# Substitutions in a nanobody directed at a RelE/ParE family toxin

The binder, a 121-residue nanobody, covered a mostly helical surface and a short neighbouring strand on a bacterial type II toxin-antitoxin system toxin of the RelE/ParE family. This surface mixed hydrophobic side chains with charged ones.

Target sequence: MRRPTEWTNEFYLEDDGTSPVEEFLGSLDLKTRARFCWSMEQLRLRNVQAQEPLVRHLEGELWELREESRTNIYRIIYFFFTGRRIVFLHGFQKKPKRRRARSLKLPDDGI

Starting binder sequence: QVQLQESGGGLVQPGGSLRLSCAASGRILRSDAMSWFRQAPGKEREFVATAFSFLGLRFYADSVQGRFTVSRDNAKNTVYLQMNSLKPEDTAVYYCAIIRADDSGNLYEYWGQGTQVTVSS

Folding the sequences together gives this model.
């Protein structure tokens, strides 16, 4: 009987040896980096059992790991590979969260 | 639940080197960010460097990039900061910190008492 061994996280490397995810993480503030590193560890522990809100399935074999700061929304794209490997491909920032501006939309009450 | 103690601070001439150590008395988690911060007189505490166990990732403030090297010895629950090519503007109290997430991803900070680094001719 085969039992699952420990899953591993790894970053996709470009032909020149650079890591898009490492560069992306380096562009973030410290707290957001810490959240992503925690989230990647949670994904490693949960592996294929990971669910929303931690991750979301996109298409085919692609998934997204989800995090945010107070003002911005971030995603890292990954997939599960043979040998119990989680391969992180790249990360990106979505549009910033829109601040509420209710006080600025006053009274148009017919005005 | 972790206590941190820095050591290795002191007085050094410009261009010199120092190595700071930070020992943790409690368990260090794989996901912990073991970090160095510093605070100069009259200034806010600022980030210096972070070592993650995850993939050996290291991040540095622009002001120290190329001069400082952070490292971590997980077996000893210790983080180090090698400071080379020191400048008077590096003068500060240096703090070790752990940034830890709980199960919900909320961040907590654990801080050491600080060690003084003075760079002066």
């Amino acid at each position: 009987m085969r039992r699952p061994t420990e899953w591993t996280n790894e970053f996709y490397l470009e032909d020149d040896g650079t890591s898009p995810v490492e560069e992306f993480l380096g562009s973030l503030d410290l707290k957001t980096r810490a959240r992503f590193c925690w989230s990647m560890e949670q994904l490693r522990l949960r592996n294929v059992q990971a669910q929303e809100p931690l991750v979301r399935h996109l298409e085919g074999e692609l998934w997204e790991l989800r995090e945010e700061s107070r003002t911005n929304i971030y995603r890292i794209i990954y997939f599960f590979f043979t040998g119990r490997r989680i391969v992180f491909l790249h990360g990106f920032q979505k549009k910033p969260k829109r601040r509420r501006a209710r006080s600025l939309k006053l009274p148009d009450d017919g005005i | 639940q972790v206590q941190l103690q820095e050591s290795g601070g002191g007085l050094v001439q410009p261009g010199g080197s120092l190595r700071l150590s930070c020992a943790a008395s409690g368990r260090i988690l794989r996901s912990d960010a073991m970090s160095w911060f510093r605070q100069a007189p009259g200034k806010e505490r600022e980030f210096v460097a972070t070592a993650f166990s995850f993939l050996g990732l290291r991040f540095y403030a622009d002001s120290v990039q190329g001069r400082f090297t952070v490292s971590r010895d997980n077996a000893k629950n210790t983080v180090y900061l090698q400071m080379n090519s020191l400048k008077p503007e590096d003068t500060a109290v240096y703090y070790c910190a752990i940034i830890r997430a709980d199960d919900s991803g909320n961040l907590y900070e654990y801080w050491g008492q600080g060690t003084q680094v003075t760079v002066s001719s």

All structures and binding changes were computed with a prediction model, and none was measured in the laboratory. Each variant was built on and compared with the baseline, the best design up to that point, which was initially the starting binder. Numbering is sequential along each chain and follows no antibody scheme.

## Glutamate in place of Asp102

Binder Asp102, in the CDR3 loop, formed a backbone hydrogen bond with target Trp38. With glutamate in its place, the model expected binding to hold, and the baseline was kept. Glu102 only grazed Trp38, but binder Asp103 now lay against that ring, which may have compensated for the lost bond.

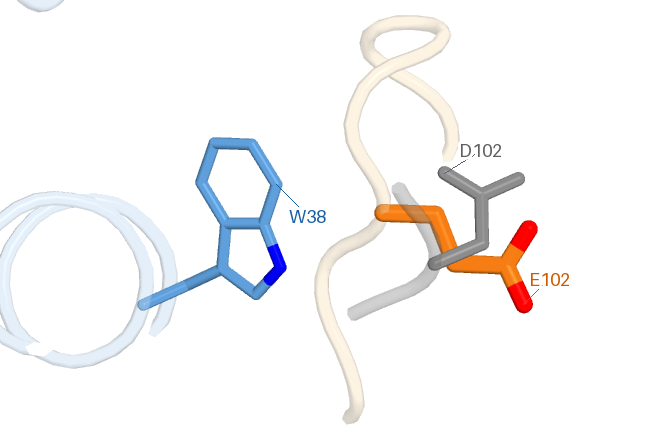
Glutamate in place of Asp102 near target Trp38, with the old side chain gray, the new one orange and target residues blue. Here and below, any dashes link polar atoms that lie close in one sampled model; only those that persist from model to model count as bonds in the text.

## Leucine in place of Phe59

Binder Phe59, in CDR2, rested on target Leu25, Gly26 and Arg33. Leucine in its place greatly weakened predicted binding and was not retained. The model could no longer place the binder reliably. Glycine leaves a helix backbone exposed, and a flat ring probably covered that patch better than a shorter, branched side chain could.

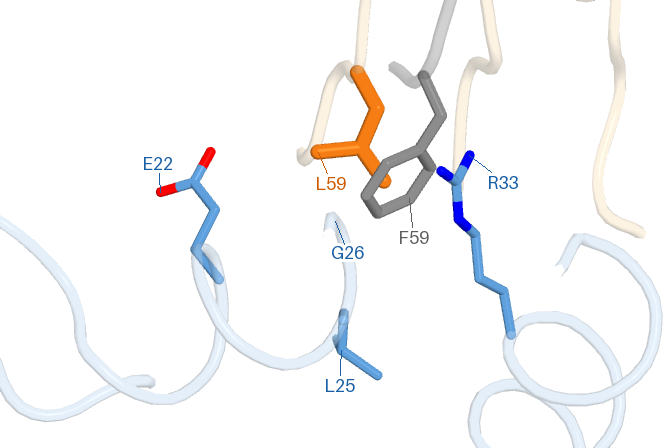
Leucine in place of Phe59, with target Glu22, Leu25, Gly26 and Arg33.

## Leucine in place of Asp103

Binder Asp103, in CDR3, made only marginal contact with target Trp38. With leucine there, predicted affinity fell far below the baseline, and the variant was dropped. No dependable binding arrangement emerged. So slight a contact did not explain the loss, which may have arisen from a change in loop shape.

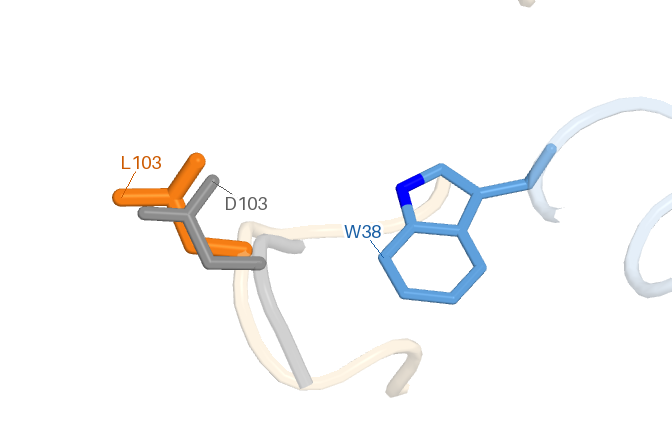
Leucine in place of Asp103, with target Trp38.

## Glycine in place of Asp103

Glycine removed the side chain of binder Asp103, which had brushed target Trp38. The prediction indicated no real difference in affinity, so aspartate stayed. Gly103 brushed Trp38 in the same way, suggesting that the negative charge was dispensable.

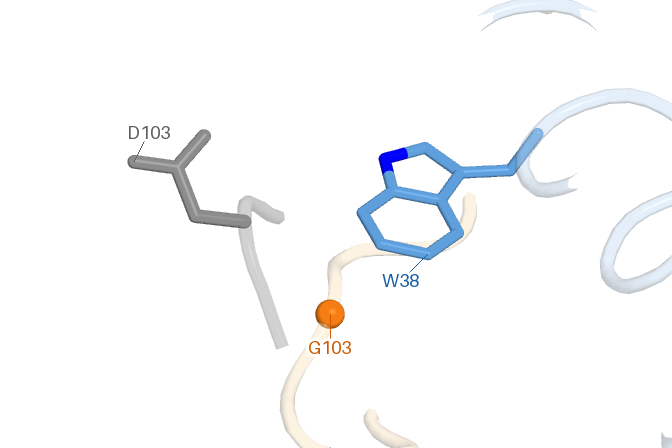
Glycine in place of Asp103, with target Trp38.

## Lysine in place of Asp103

Lysine put a long, positive side chain where binder Asp103 had lightly touched target Trp38. In the model, it made the binder much less sticky toward the target, and it was set aside. The position of the binder became uncertain. Charge reversal may have contributed, but the similar result with neutral leucine pointed to size or loop geometry.

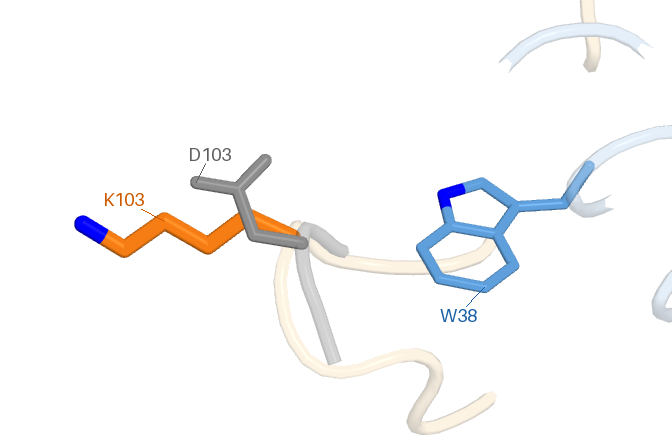
Lysine in place of Asp103, with target Trp38.

## Tyrosine in place of Asp103

Tyrosine introduced an aromatic ring where binder Asp103 had skimmed target Trp38. According to the model, it likely diminished binding by a large margin, and the baseline stood. No reliable complex was obtained. Aspartate and glycine both fit tight turns well, so a turn-like backbone here could explain why they were tolerated while leucine, lysine and tyrosine were not.

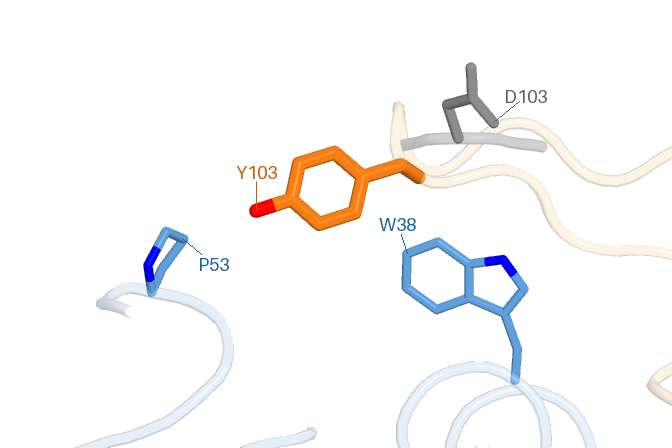
Tyrosine in place of Asp103, overlaid on the earlier design's pose, with target Trp38 and Pro53.

## Leucine in place of Phe52

Binder Phe52, in CDR2, lay against target Arg33, Ala34 and Cys37. With leucine in its place, the model expected binding to fall sharply, and phenylalanine was kept. The variant had no well-defined placement on the target. The small Ala34 and Cys37 side chains probably left a hollow on the helix that the ring filled more completely.

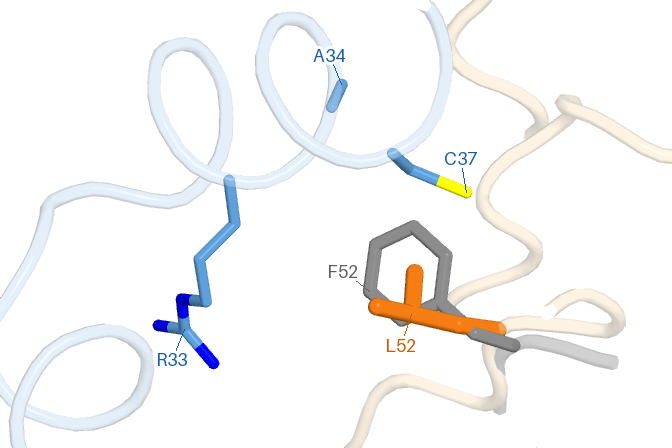
Leucine in place of Phe52, with target Arg33, Ala34 and Cys37.

## Tryptophan in place of Glu109

Binder Glu109, in CDR3, only just reached target Lys31. Tryptophan in its place left predicted binding about unchanged and was not adopted. Trp109 settled against target Leu30, and this hydrophobic contact may have roughly offset the loss of a weak attraction to Lys31.

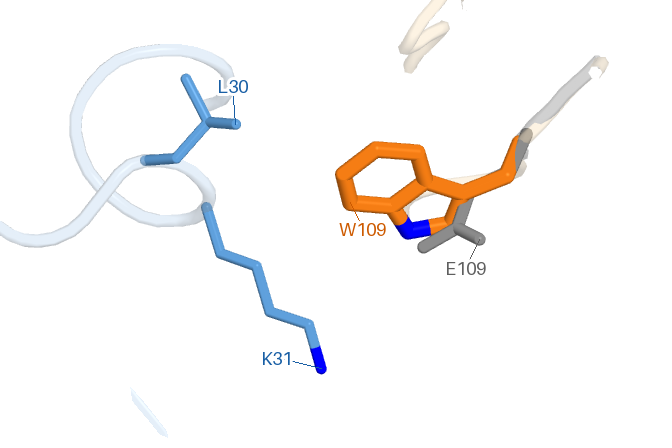
Tryptophan in place of Glu109, with target Leu30 and Lys31.

## Lysine in place of Ser35

Binder Ser35, in CDR1, was in faint contact with target Leu30. With lysine there, computed affinity decreased steeply relative to the baseline, which was retained. The model found no convincing way to dock the variant. Binder Phe37, Phe47, Thr50 and Ile99 had surrounded Leu30, and a long, charged side chain probably fitted poorly in this largely nonpolar pocket.

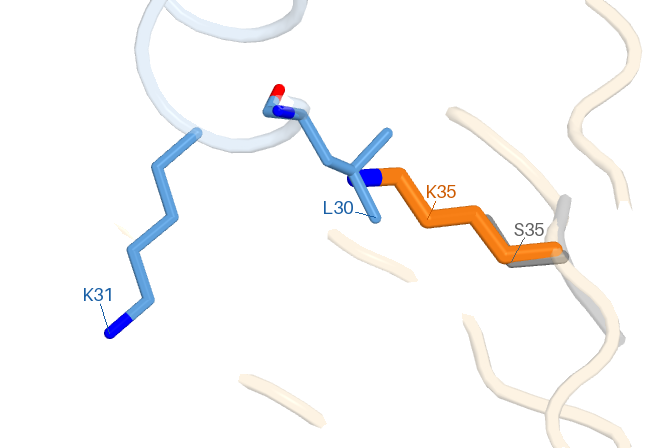
Lysine in place of Ser35, overlaid on the earlier design's pose, with target Leu30 and Lys31.

## Glycine in place of Ser31

Binder Ser31, in CDR1, sat against target Trp38. For glycine in its place, the prediction pointed to a loss in affinity, and serine stayed. The binding arrangement became unreliable. Removing the side chain probably gave up a close fit against the ring and may have loosened the loop.

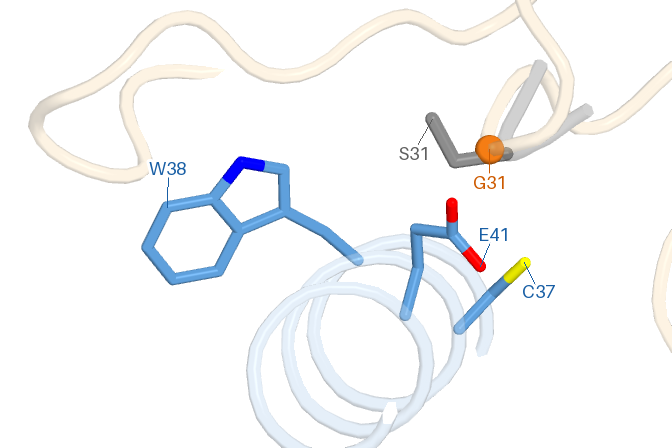
Glycine in place of Ser31, with target Cys37, Trp38 and Glu41.

## Valine in place of Ala101

Binder Ala101, in CDR3, contacted target Trp38. Valine in its place made the binder stickier toward the target in the model, and this variant became the baseline. Val101 kept the Trp38 contact and also reached target Ala34 and Arg35. Its two extra methyl groups probably filled space along the helix that alanine had left empty.

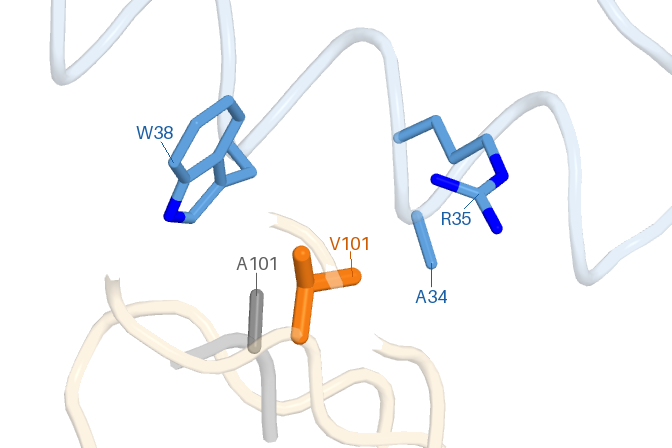
Valine in place of Ala101, with target Ala34, Arg35 and Trp38.

## Isoleucine in place of Glu109

In the Val101 baseline, binder Glu109 formed a salt bridge with target Lys31. The model indicated that isoleucine there likely diminished binding severely, so it was not carried forward. Ile109 hardly met Lys31, while binder Val101 lost target Ala34 and binder Leu107 lost target Arg35. Removing the charge pair without a replacement contact apparently unsettled CDR3.

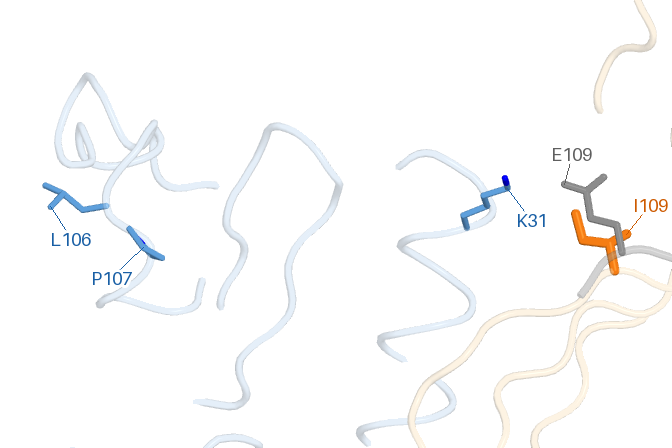
Isoleucine in place of Glu109, with target Lys31, Leu106 and Pro107.

## Phenylalanine in place of Glu109

Phenylalanine replaced binder Glu109, the salt-bridge partner of target Lys31. The model expected binding to fall, and glutamate was kept. Phe109 had no consistent target contact, binder Ile99 lost target Ala34, and the hydrogen bond between binder Asp102 and target Trp38 disappeared. Tryptophan may have fared better because it reached target Leu30, although it was tested before the salt bridge had formed.

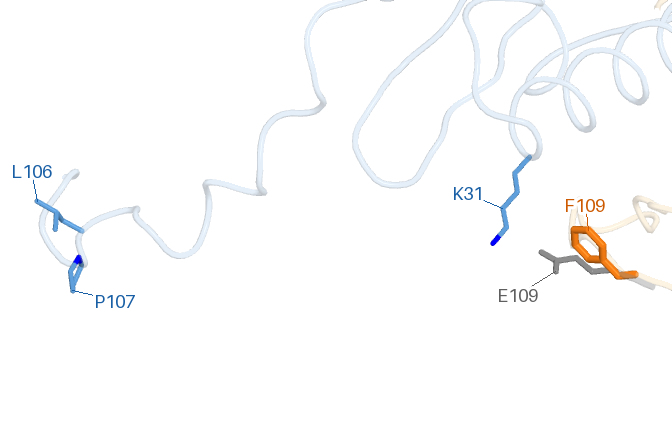
Phenylalanine in place of Glu109, with target Lys31, Leu106 and Pro107.

## Isoleucine in place of Phe54

Binder Phe54, in CDR2, touched target Asn9, Phe11, Cys37 and Met40, between the strand and a helix. Isoleucine in its place strengthened predicted binding and joined Val101 in the baseline. Of those partners, Ile54 kept only Cys37. Binder Arg30 gained contact with target Glu41, while binder Asp102 lost its hydrogen bond to target Trp38. These contacts did not clearly explain the gain, though the smaller side chain may have let the binder sit more comfortably.

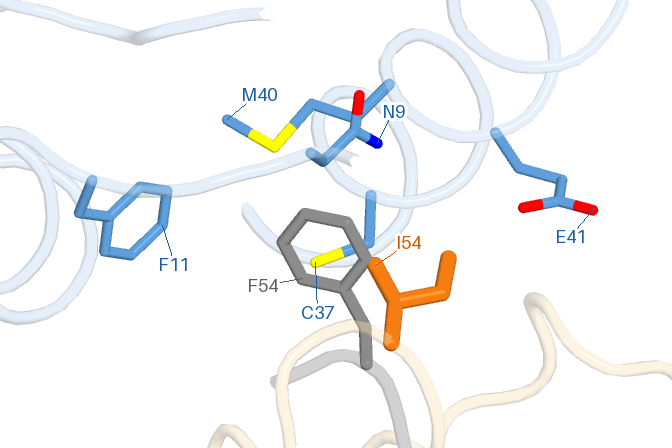
Isoleucine in place of Phe54, with target Asn9, Phe11, Cys37, Met40 and Glu41.

## Isoleucine in place of Ser31

Isoleucine added hydrophobic bulk where binder Ser31 had rested on target Trp38. Predicted affinity decreased relative to the baseline, and the substitution was dropped. Ile31 touched both Trp38 and target Glu41, but binder Arg30 lost Glu41 and binder Ile99 lost target Ala34. Together with the glycine result, this suggested that the site needed a side chain, but one small enough not to displace its neighbours.

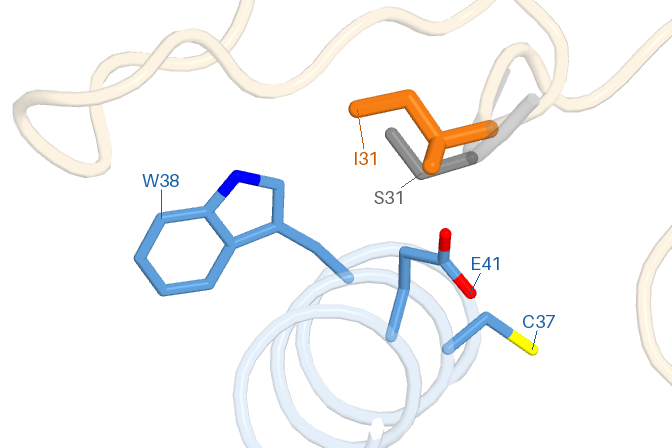
Isoleucine in place of Ser31, with target Cys37, Trp38 and Glu41.

## Leucine in place of Ile99

Binder Ile99, in CDR3, lay against target Leu30 and Ala34. With leucine there, the prediction showed no real difference in affinity, and isoleucine remained. Leu99 kept both contacts and added target Lys31. Hydrophobic volume appeared to matter more here than the position of the branch.

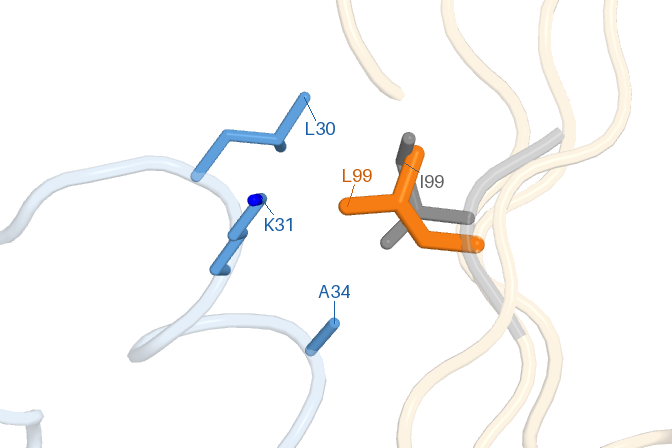
Leucine in place of Ile99, with target Leu30, Lys31 and Ala34.

## Threonine in place of Ile28

Binder Ile28, in CDR1, had no persistent contact with the target. Threonine in its place rendered the modelled binder stickier toward the target and was carried forward. Thr28 also stayed clear of the target, but binder Ile54 gained contact with target Glu41, and binder Asp102 regained its backbone hydrogen bond with target Trp38. The effect was presumably indirect, perhaps through a small change in the shape of CDR1.

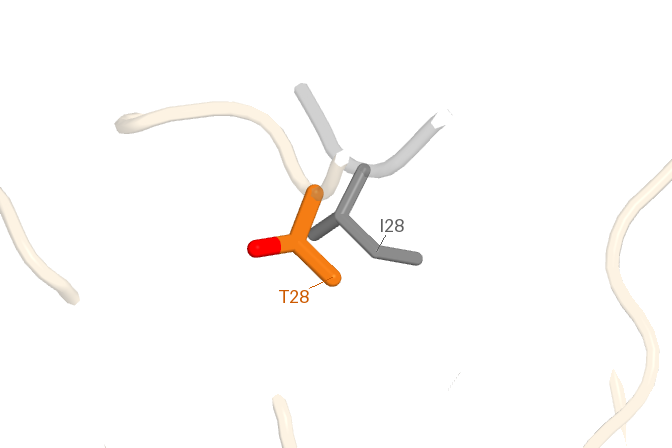
Threonine in place of Ile28, with no target residue close enough to be drawn.

## The resulting design

The best design carried threonine in place of Ile28, isoleucine in place of Phe54 and valine in place of Ala101. Its predicted binding was far stronger than that of the starting binder, and its interface was modelled with confidence.

Final binder sequence: QVQLQESGGGLVQPGGSLRLSCAASGRTLRSDAMSWFRQAPGKEREFVATAFSILGLRFYADSVQGRFTVSRDNAKNTVYLQMNSLKPEDTAVYYCAIIRVDDSGNLYEYWGQGTQVTVSS

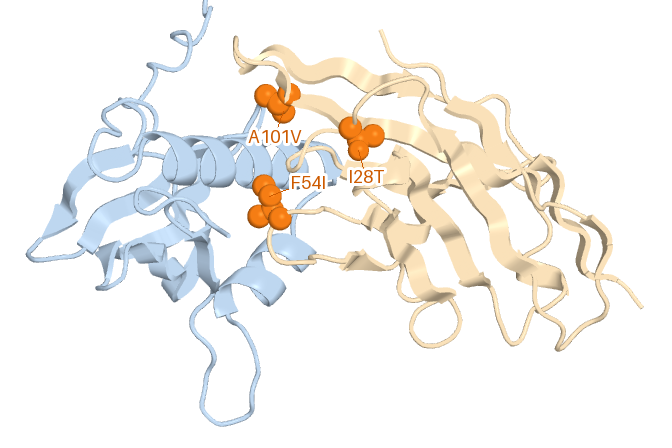
The whole final complex, with the target pale blue, the binder pale orange and side chains that differ from the start as orange spheres.

## What the predictions favored on this target

The predictions favored a hydrophobic core laid along the target helices. It called for aromatic rings at binder position 52, over target Arg33, Ala34 and Cys37, and at position 59, over target Leu25, Gly26 and Arg33. Medium-sized aliphatic residues suited the other core positions tested: valine at 101 beside target Trp38, isoleucine at 54 beside target Cys37, and isoleucine or leucine at 99 over target Leu30. Binder Leu55 and Leu57 covered target Phe11, although neither was varied.

Polar contacts framed this core. Binder Glu109 paired with target Lys31, and binder Arg30 with target Glu41, while binder Asp102 and Gly105 made backbone hydrogen bonds with target Trp38 and Arg35, respectively. Of the residues tried, the predictions favored serine at binder positions 31 and 35, aspartate or glycine at 103, and threonine at 28, away from the interface.

They disfavored replacing the ring at binder position 52 or 59 with leucine, putting lysine in the pocket around target Leu30, enlarging residue 103, removing or enlarging the side chain at 31, and trading the established Glu109 salt bridge for a hydrophobic residue.